Side-chain swaps in a nanobody against methionine--tRNA ligase subunit beta

The target is methionine--tRNA ligase subunit beta from Desulfovibrio, possibly a single domain of it.

Target sequence: ALQQEAPAEKAPKAAPAAEGQSGEISFDQFKAVEMRAGTVVVAEKHPNADRILRLEIDFDEGQPRQILSGLADYYKPEELVGKQVIAVLNLAPRKIRGLMSNGMVLTAEKDGKLSVLTPAAPVPNGSQIA

Starting nanobody, numbered sequentially along the chain: QVQLVESGGGSVQAGGSLRLSCAASGTTSSINAMGWFRQAPGKEREGVAALTVSTGTTYYADSVKGRFTVSLDNAKNTVYLQMNSLKPEDTALYYCAAITYPIAGWHNDELYDYWGQGTQVTVSA

Backbone model:
Amino acid sequence: ALQQEAPAEKAPKAAPAAEGQSGEISFDQFKAVEMRAGTVVVAEKHPNADRILRLEIDFDEGQPRQILSGLADYYKPEELVGKQVIAVLNLAPRKIRGLMSNGMVLTAEKDGKLSVLTPAAPVPNGSQIA
Amino acid sequence: QVQLVESGGGSVQAGGSLRLSCAASGTTSSINAMGWFRQAPGKEREGVAALTVSTGTTYYADSVKGRFTVSLDNAKNTVYLQMNSLKPEDTALYYCAAITYPIAGWHNDELYDYWGQGTQVTVSA
Repeated sequence: ALQQEAPAEKAPKAAPAAEGQSGEISFDQFKAVEMRAGTVVVAEKHPNADRILRLEIDFDEGQPRQILSGLADYYKPEELVGKQVIAVLNLAPRKIRGLMSNGMVLTAEKDGKLSVLTPAAPVPNGSQIA
Repeated sequence: QVQLVESGGGSVQAGGSLRLSCAASGTTSSINAMGWFRQAPGKEREGVAALTVSTGTTYYADSVKGRFTVSLDNAKNTVYLQMNSLKPEDTALYYCAAITYPIAGWHNDELYDYWGQGTQVTVSA
């Protein structure tokens, strides 16, 4: 849980560096997350779920990677085919309704709106995110 | 593993209020979000409200906005659903659910890993 108080100190003394431990991450923690751009080559409804899409995404790994994502209420499959997305690749695989998901597509969600993250301009599949 | 136990259900007249509680135990540091779902007889289970633990972001179904509030007490690992201005159509079995993955589509019960047994809410006219 992240009920943390923001540092609001304006005194001349510098805030202690230790204040950065709550709610902040180190660069090593950030580097541990492998994120890549890839192109959706297959998108379809999950055969055993109503609100999940089954995606196959080309990250230049020799074959597409299957990732399941809760996008069905927000995207028709045809809107995603050919689109580049950003995903985390080094999450442990997760089984959802009988199919394996090998990553997580990044999205932004607020106020009933959800949008997949995409590069501003096309990049090679497998491009590292930083 | 995470276990969830709901409480606070009961019967109330229309216009009344109830507060549901969901106490989480086990590996609760792994929980990313908690949500409330409900199922009326003969209907599909639907999302009611959810809260992202790390950011405190809340989500509500349109049918409950302005009447229901979800909140979290980190010290007790407990999420609450305050239900005000209750209507007969709010009658349902209410479930607490938790997900250890980031949420995309908070109302999608198919993504939640852990579920409570449910607590009945009955709202009479």

All structures and outcomes here are computed predictions, with nothing measured in a laboratory.

Round 1 puts glutamate in place of Tyr101, asparagine in place of Ala104 and valine in place of Gly105, all in the binder's CDR3. Tyr101 rests on target Leu91 and Arg94, Ala104 only grazes the target, and the Gly105 backbone hydrogen-bonds to target Glu109. The set is predicted to boost binding greatly and becomes the reference, the design on which further swaps are made. In a shifted pose, Glu101 lies against target Arg94, Asn104 packs against target Met104 and hydrogen-bonds to the backbone of target Val105, and binder Val105 meets target Leu114. The larger side chains at 104 and 105 probably fit this surface better, though no swap is isolated.

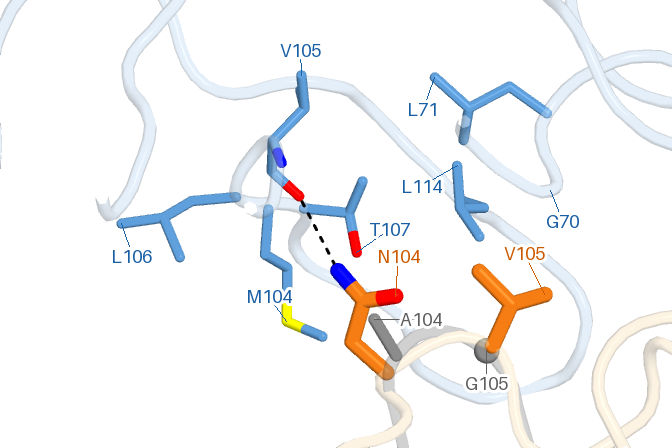
Asn104 and Val105 near target Met104, Val105 and Leu114, with the old binder laid onto the new pose and old side chains gray, new ones orange and target residues blue. These views use one predicted model apiece and draw its polar contacts as dashes; the discussion ignores those that don't recur across predictions.

Round 2 tries glutamate in place of Ser29 and phenylalanine in place of Ser30, where the binder's CDR1 makes no lasting contact, with glycine in place of Asn104, the partner of target Met104 and Val105. The design comes out far behind in the prediction. None of the new residues holds the target, which points tentatively to the lost asparagine contacts.

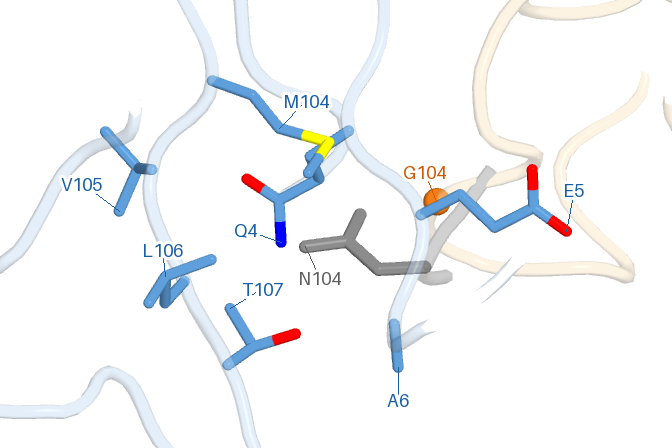
Glycine in place of Asn104, near target Met104, Val105 and Thr107.

Round 3 has glycine in place of binder Val105, which touches target Leu114, and phenylalanine in place of Tyr114, which has no steady partner. Predicted binding falls sharply. Gly105 only brushes the target, and Asn104 loses its packing against target Met104. Valine may both supply nonpolar contact and steady the loop, but the second swap leaves that uncertain.

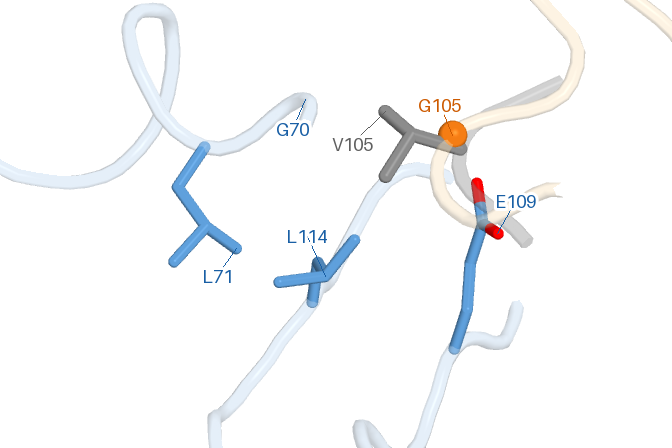
Glycine in place of binder Val105, near target Glu109 and Leu114.

Round 4 tests glycine in place of Asn104 alone, at the contact with target Met104 and Val105. The swap is predicted to be very harmful. The hydrogen bond disappears and little contact with Met104 remains. This swap could therefore account for round 2 by itself, probably because glycine offers no hydrogen-bonding side chain and loosens the loop.

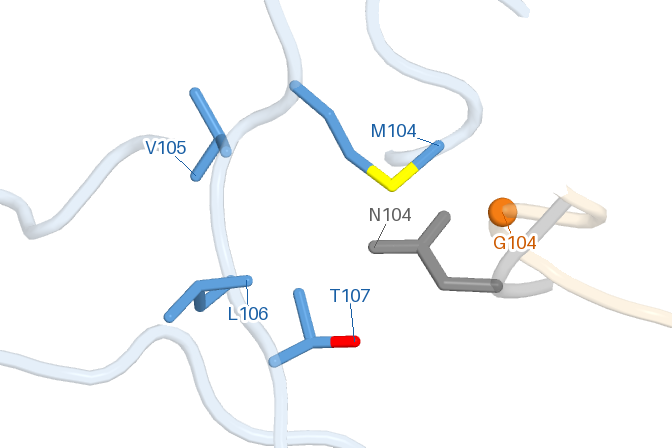
Glycine in place of Asn104, beside target Met104 through Thr107.

Round 5 introduces aspartate in place of Pro102, which sits on target Leu91, and arginine in place of His107, which packs against and hydrogen-bonds to target Tyr74. The pair is predicted to diminish binding and is dropped. Asp102 moves to target Met104, and Arg107 forms a salt bridge with target Glu109. That bridge apparently does not repay the loss of two ring contacts.

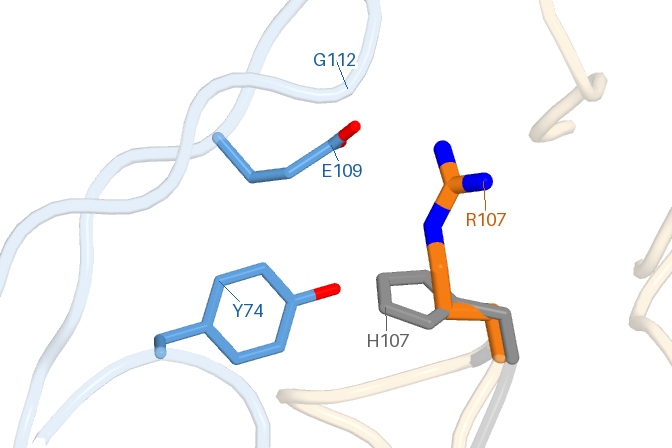
Arginine in place of His107, with target Tyr74 and Glu109.

Round 6 combines tyrosine in place of Ile99, tryptophan in place of Asn104 and glutamine in place of Leu111. Ile99 leans on target Arg94, Asn104 holds target Met104 and Val105, and Leu111 covers target Ile52 while its backbone bonds to Arg94. The variant trails far behind in the prediction, and no reliable pose emerges. Crowding by the aromatic rings and loss of leucine's nonpolar contact are both plausible causes.

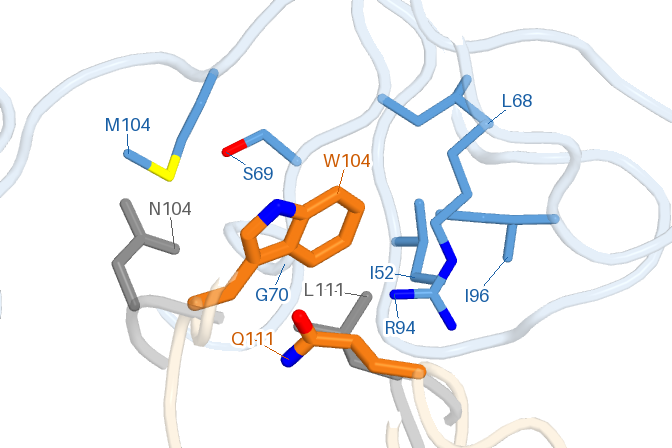
Tryptophan in place of Asn104 and glutamine in place of Leu111, with target Ile52, Arg94 and Met104.

Round 7 places proline in place of Glu110. This glutamate nestles among target Ala49, Asp50, Arg51 and Ile52, hydrogen-bonds to the backbone of Asp50 and Arg51, and forms a salt bridge with target Arg97. The swap is predicted to diminish binding severely. The complex can no longer be modelled with confidence, probably because proline lacks the carboxylate and also constrains the backbone.

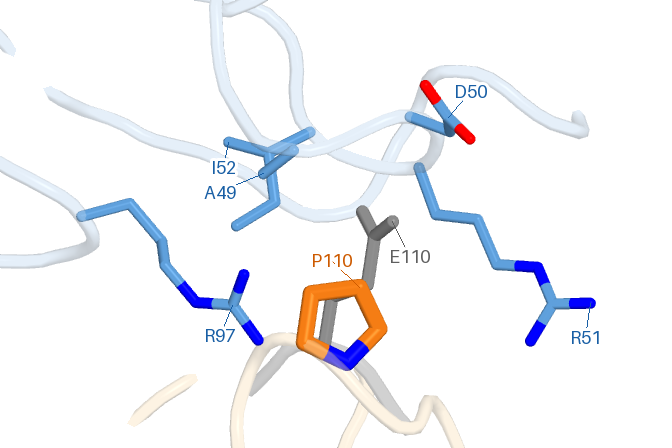
Proline in place of Glu110, with target Ala49 through Ile52 and Arg97.

Round 8 tries histidine in place of the same Glu110, between the target's Asp50 loop and Arg97. It is predicted to be very harmful, and again the pose is uncertain. Since histidine lacks proline's constraint, the two results suggest that the site needs the charge and shape of glutamate, despite the like charge of nearby Asp50.

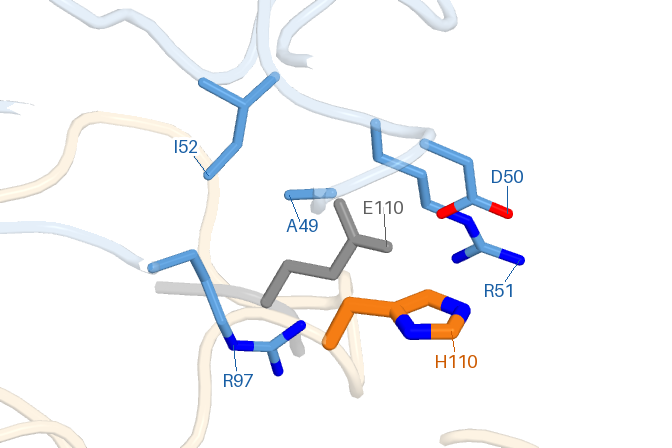
Histidine in place of Glu110, with target Asp50, Arg51 and Arg97.

Round 9 brings glutamine in place of Asn108, tyrosine in place of Asp109 and lysine in place of Leu111. Asn108 hydrogen-bonds to the backbone of target Arg51 and Gly70, Asp109 pairs with Arg51, and Leu111 contacts target Ile52 and Arg94. The prediction puts this design far behind, without a trustworthy pose. Removing an acid and adding a positive charge probably suits these arginines poorly, though the swaps cannot be separated.

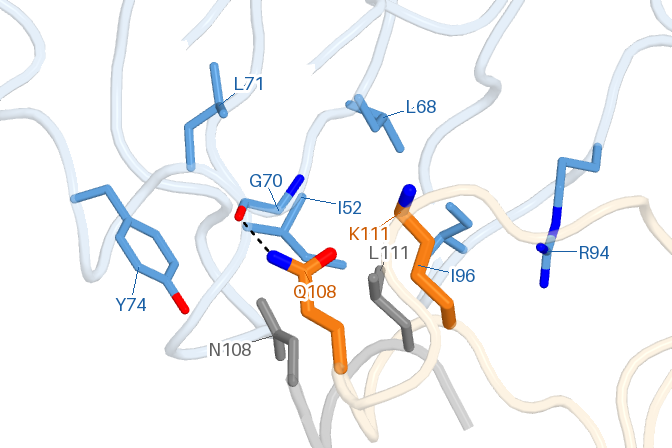
Lysine in place of Leu111 and glutamine in place of Asn108, with target Ile52, Gly70 and Arg94.

Round 10 uses aspartate in place of Ser30, which has no regular contact with the target. The swap is predicted to be harmless but brings no gain, so the reference stands. Asp30 also stays clear of the target, which likely explains the tolerance.

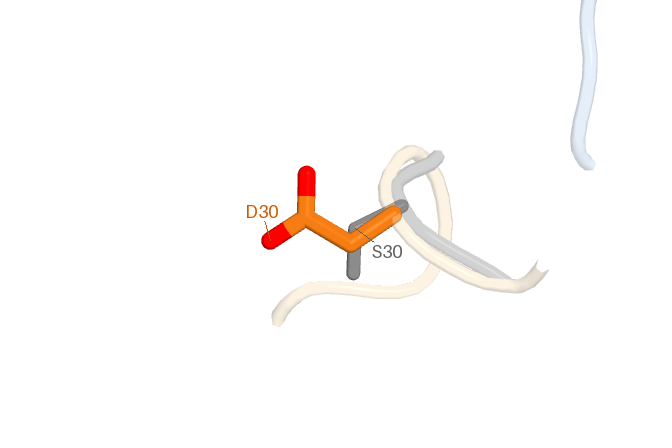
Aspartate in place of Ser30, with the old binder laid onto the new pose and no target residue near enough to draw.

Round 11 pairs tyrosine in place of binder Val105, next to target Leu114, with lysine in place of Asp113, which forms a salt bridge with target Arg94. Predicted binding drops steeply. Tyr105 spreads across target Ser69, Gly70, Leu71, Thr107 and Leu114, but Asn108 loses its bond to Gly70 and Lys113 finds no partner. The ring may displace the loop, or Arg94 may repel the lysine.

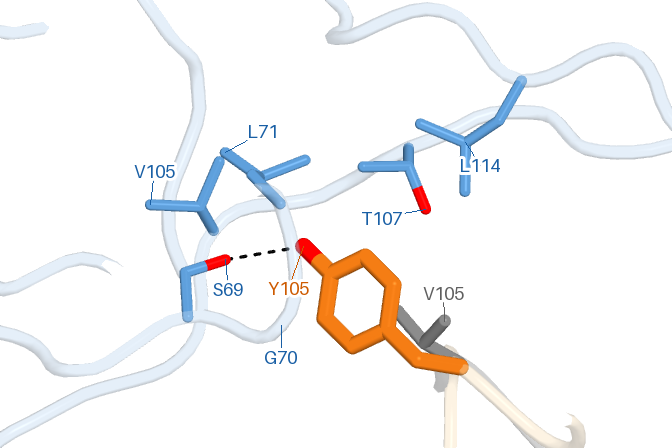
Tyrosine in place of binder Val105, with target Ser69, Gly70, Leu71 and Leu114.

Round 12 puts arginine in place of Tyr59, a CDR2 residue with no steady target contact in the reference. The swap is predicted to be helpful and is carried forward. Arg59 forms a salt bridge with target Glu109, and binder Val105 gains contact with target Gly70. Unlike the arginine of round 5, this one reaches Glu109 without giving up a contact of its own, which probably explains the benefit.

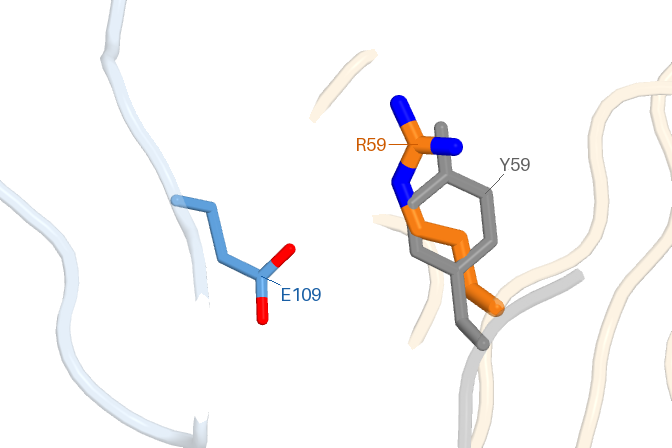
Arginine in place of Tyr59, with target Glu109.

Round 13 tests threonine in place of Val53 and histidine in place of Ser54, both away from the target, with valine in place of Asn104 at target Met104 and Val105. The design comes out well behind the new reference in the prediction, a large loss. The CDR2 residues remain unengaged, while Val104 packs against target Met104 and Thr107 but lacks the hydrogen bond. Packing alone seems insufficient at this position.

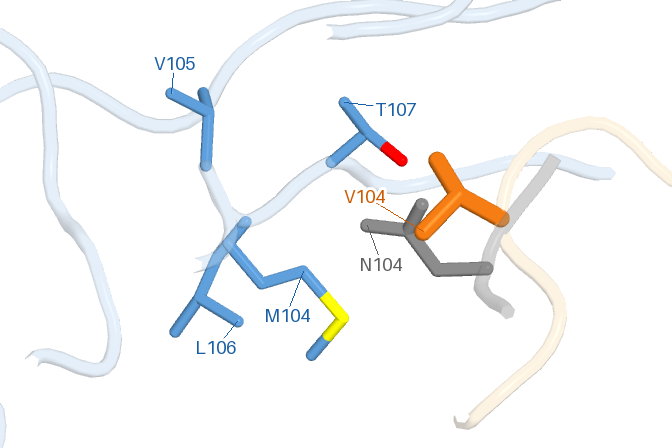
Valine in place of Asn104, beside target Met104 through Thr107.

Round 14 has threonine in place of Ser54, phenylalanine in place of Pro102 and tyrosine in place of Asp113. Ser54 has no stable partner, Pro102 touches target Leu91, and Asp113 pairs with target Arg94. Together they are predicted to diminish binding greatly. Phe102 still meets Leu91, and Tyr113 hydrogen-bonds to Arg94 and the backbone of target Lys95. These contacts do not explain the loss, although proline may help shape the loop.

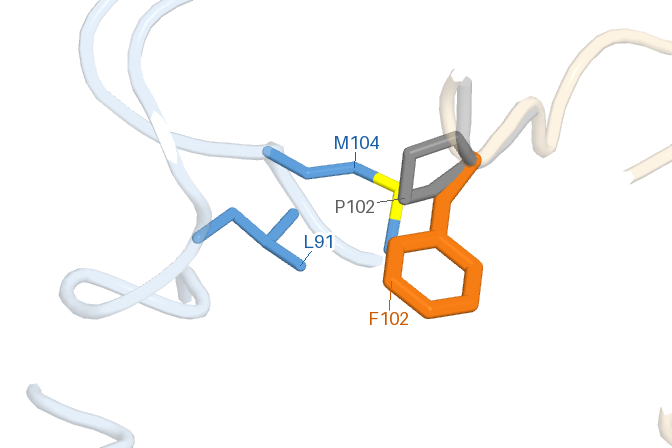
Phenylalanine in place of Pro102, with target Leu91 and Met104.

Round 15 introduces glutamate in place of Asn32, outside the interface, and glycine in place of Asn108, which bonds to the backbone of target Arg51 and Gly70. The pair is predicted to be very harmful. Neither new residue engages the target, and although Glu101 gains a salt bridge with target Arg94, the missing Asn108 bonds probably matter more.

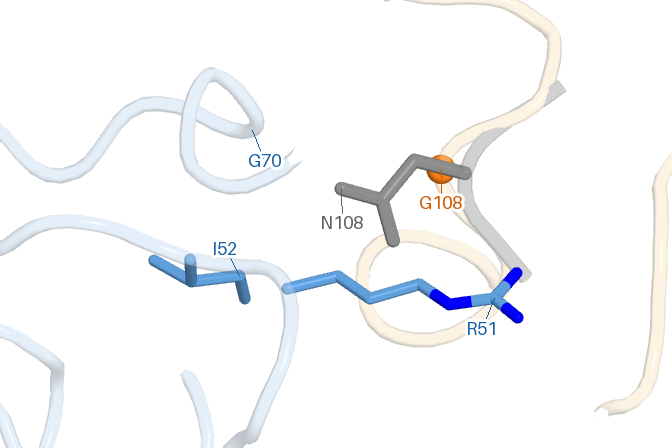
Glycine in place of Asn108, with target Arg51, Ile52 and Gly70.

Round 16 tries leucine in place of Val53 and methionine in place of Ser54, neither in steady contact, with glutamine in place of Ile99, which rests on target Arg94. The variant comes out behind in the prediction and is set aside. Leu53 and Met54 skim target Gln3 and Gln4, and Gln99 still lies against Arg94. The contacts offer no clear reason.

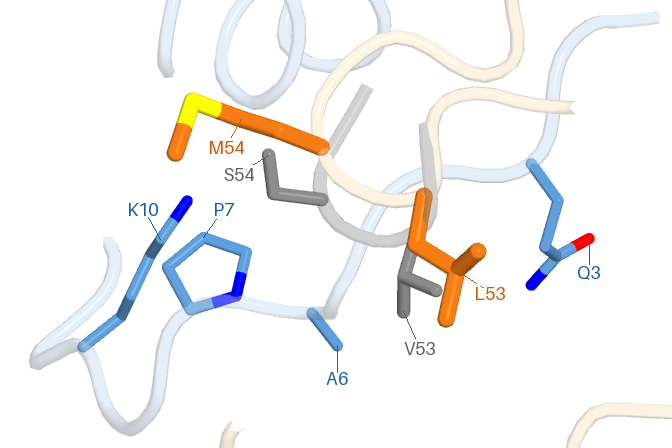
Methionine in place of Ser54 and leucine in place of Val53, with target Gln3, Ala6, Pro7 and Lys10.

Round 17 puts valine in place of Ile99 and serine in place of Asp113, which meet target Arg94 through packing and a salt bridge, respectively. The pair is predicted to boost binding and becomes the reference. Val99 scarcely reaches Arg94, Ser113 hydrogen-bonds to it, and Glu101 takes over the salt bridge. Pro102 gains target Met104, and Asn104 adds a hydrogen bond to target Thr107. The smaller side chains may let the loop settle more favorably, but neither can be credited alone.

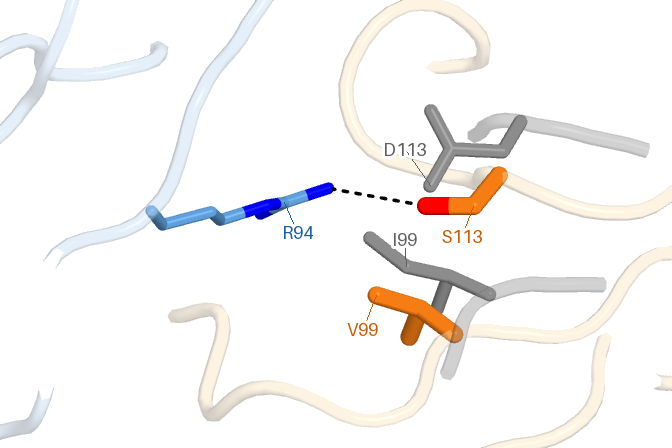
Serine in place of Asp113 and valine in place of Ile99, with target Arg94.

The best design carries the swaps of rounds 1, 12 and 17: Arg59, Val99, Glu101, Asn104, Val105 and Ser113. Its interface is modelled with confidence, and it comes out far ahead of the start in the prediction.

Final sequence: QVQLVESGGGSVQAGGSLRLSCAASGTTSSINAMGWFRQAPGKEREGVAALTVSTGTTRYADSVKGRFTVSLDNAKNTVYLQMNSLKPEDTALYYCAAVTEPINVWHNDELYSYWGQGTQVTVSA

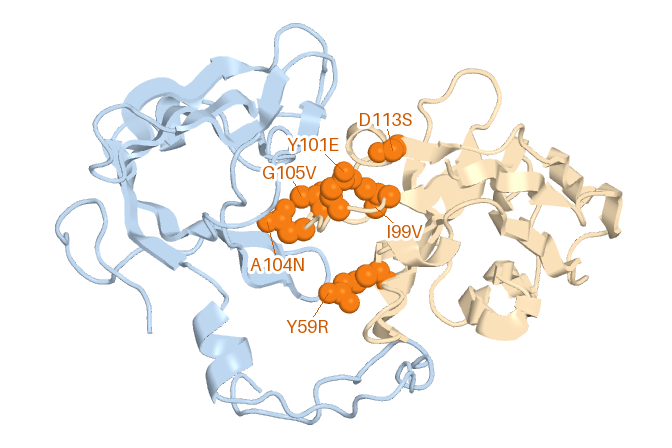
The whole final complex, with the target pale blue, the binder pale orange and side chains that differ from the start as orange spheres.

The predictions favor an interface carried by CDR3, with arginine at CDR2 position 59 reaching target Glu109. Single swaps most clearly support that arginine, glutamate at 110 against the target's Asp50 loop and Arg97, and asparagine at 104, packing against target Met104 and bonding to the backbone of target Val105.

Combined swaps suggest keeping Asn108 for target backbone hydrogen bonds, Asp109 for target Arg51, and His107 for target Tyr74. They also favor compact nonpolar side chains at binder positions 102, 105 and 111, where proline meets target Leu91 and Met104, valine ends up against target Tyr74, and leucine covers target Ile52. Target Arg94 appears well served by an acid at 101, with small residues at 99 and 113.

The predictions disfavor replacing Glu110 or Asn104 and, less certainly, glycine at 105 or 108, new aromatic bulk in CDR3, and lysine near target Arg94. Swaps in CDR1 and at binder positions 53 and 54 show no predicted benefit, and added contacts seem of little value when they disturb existing hydrogen bonds.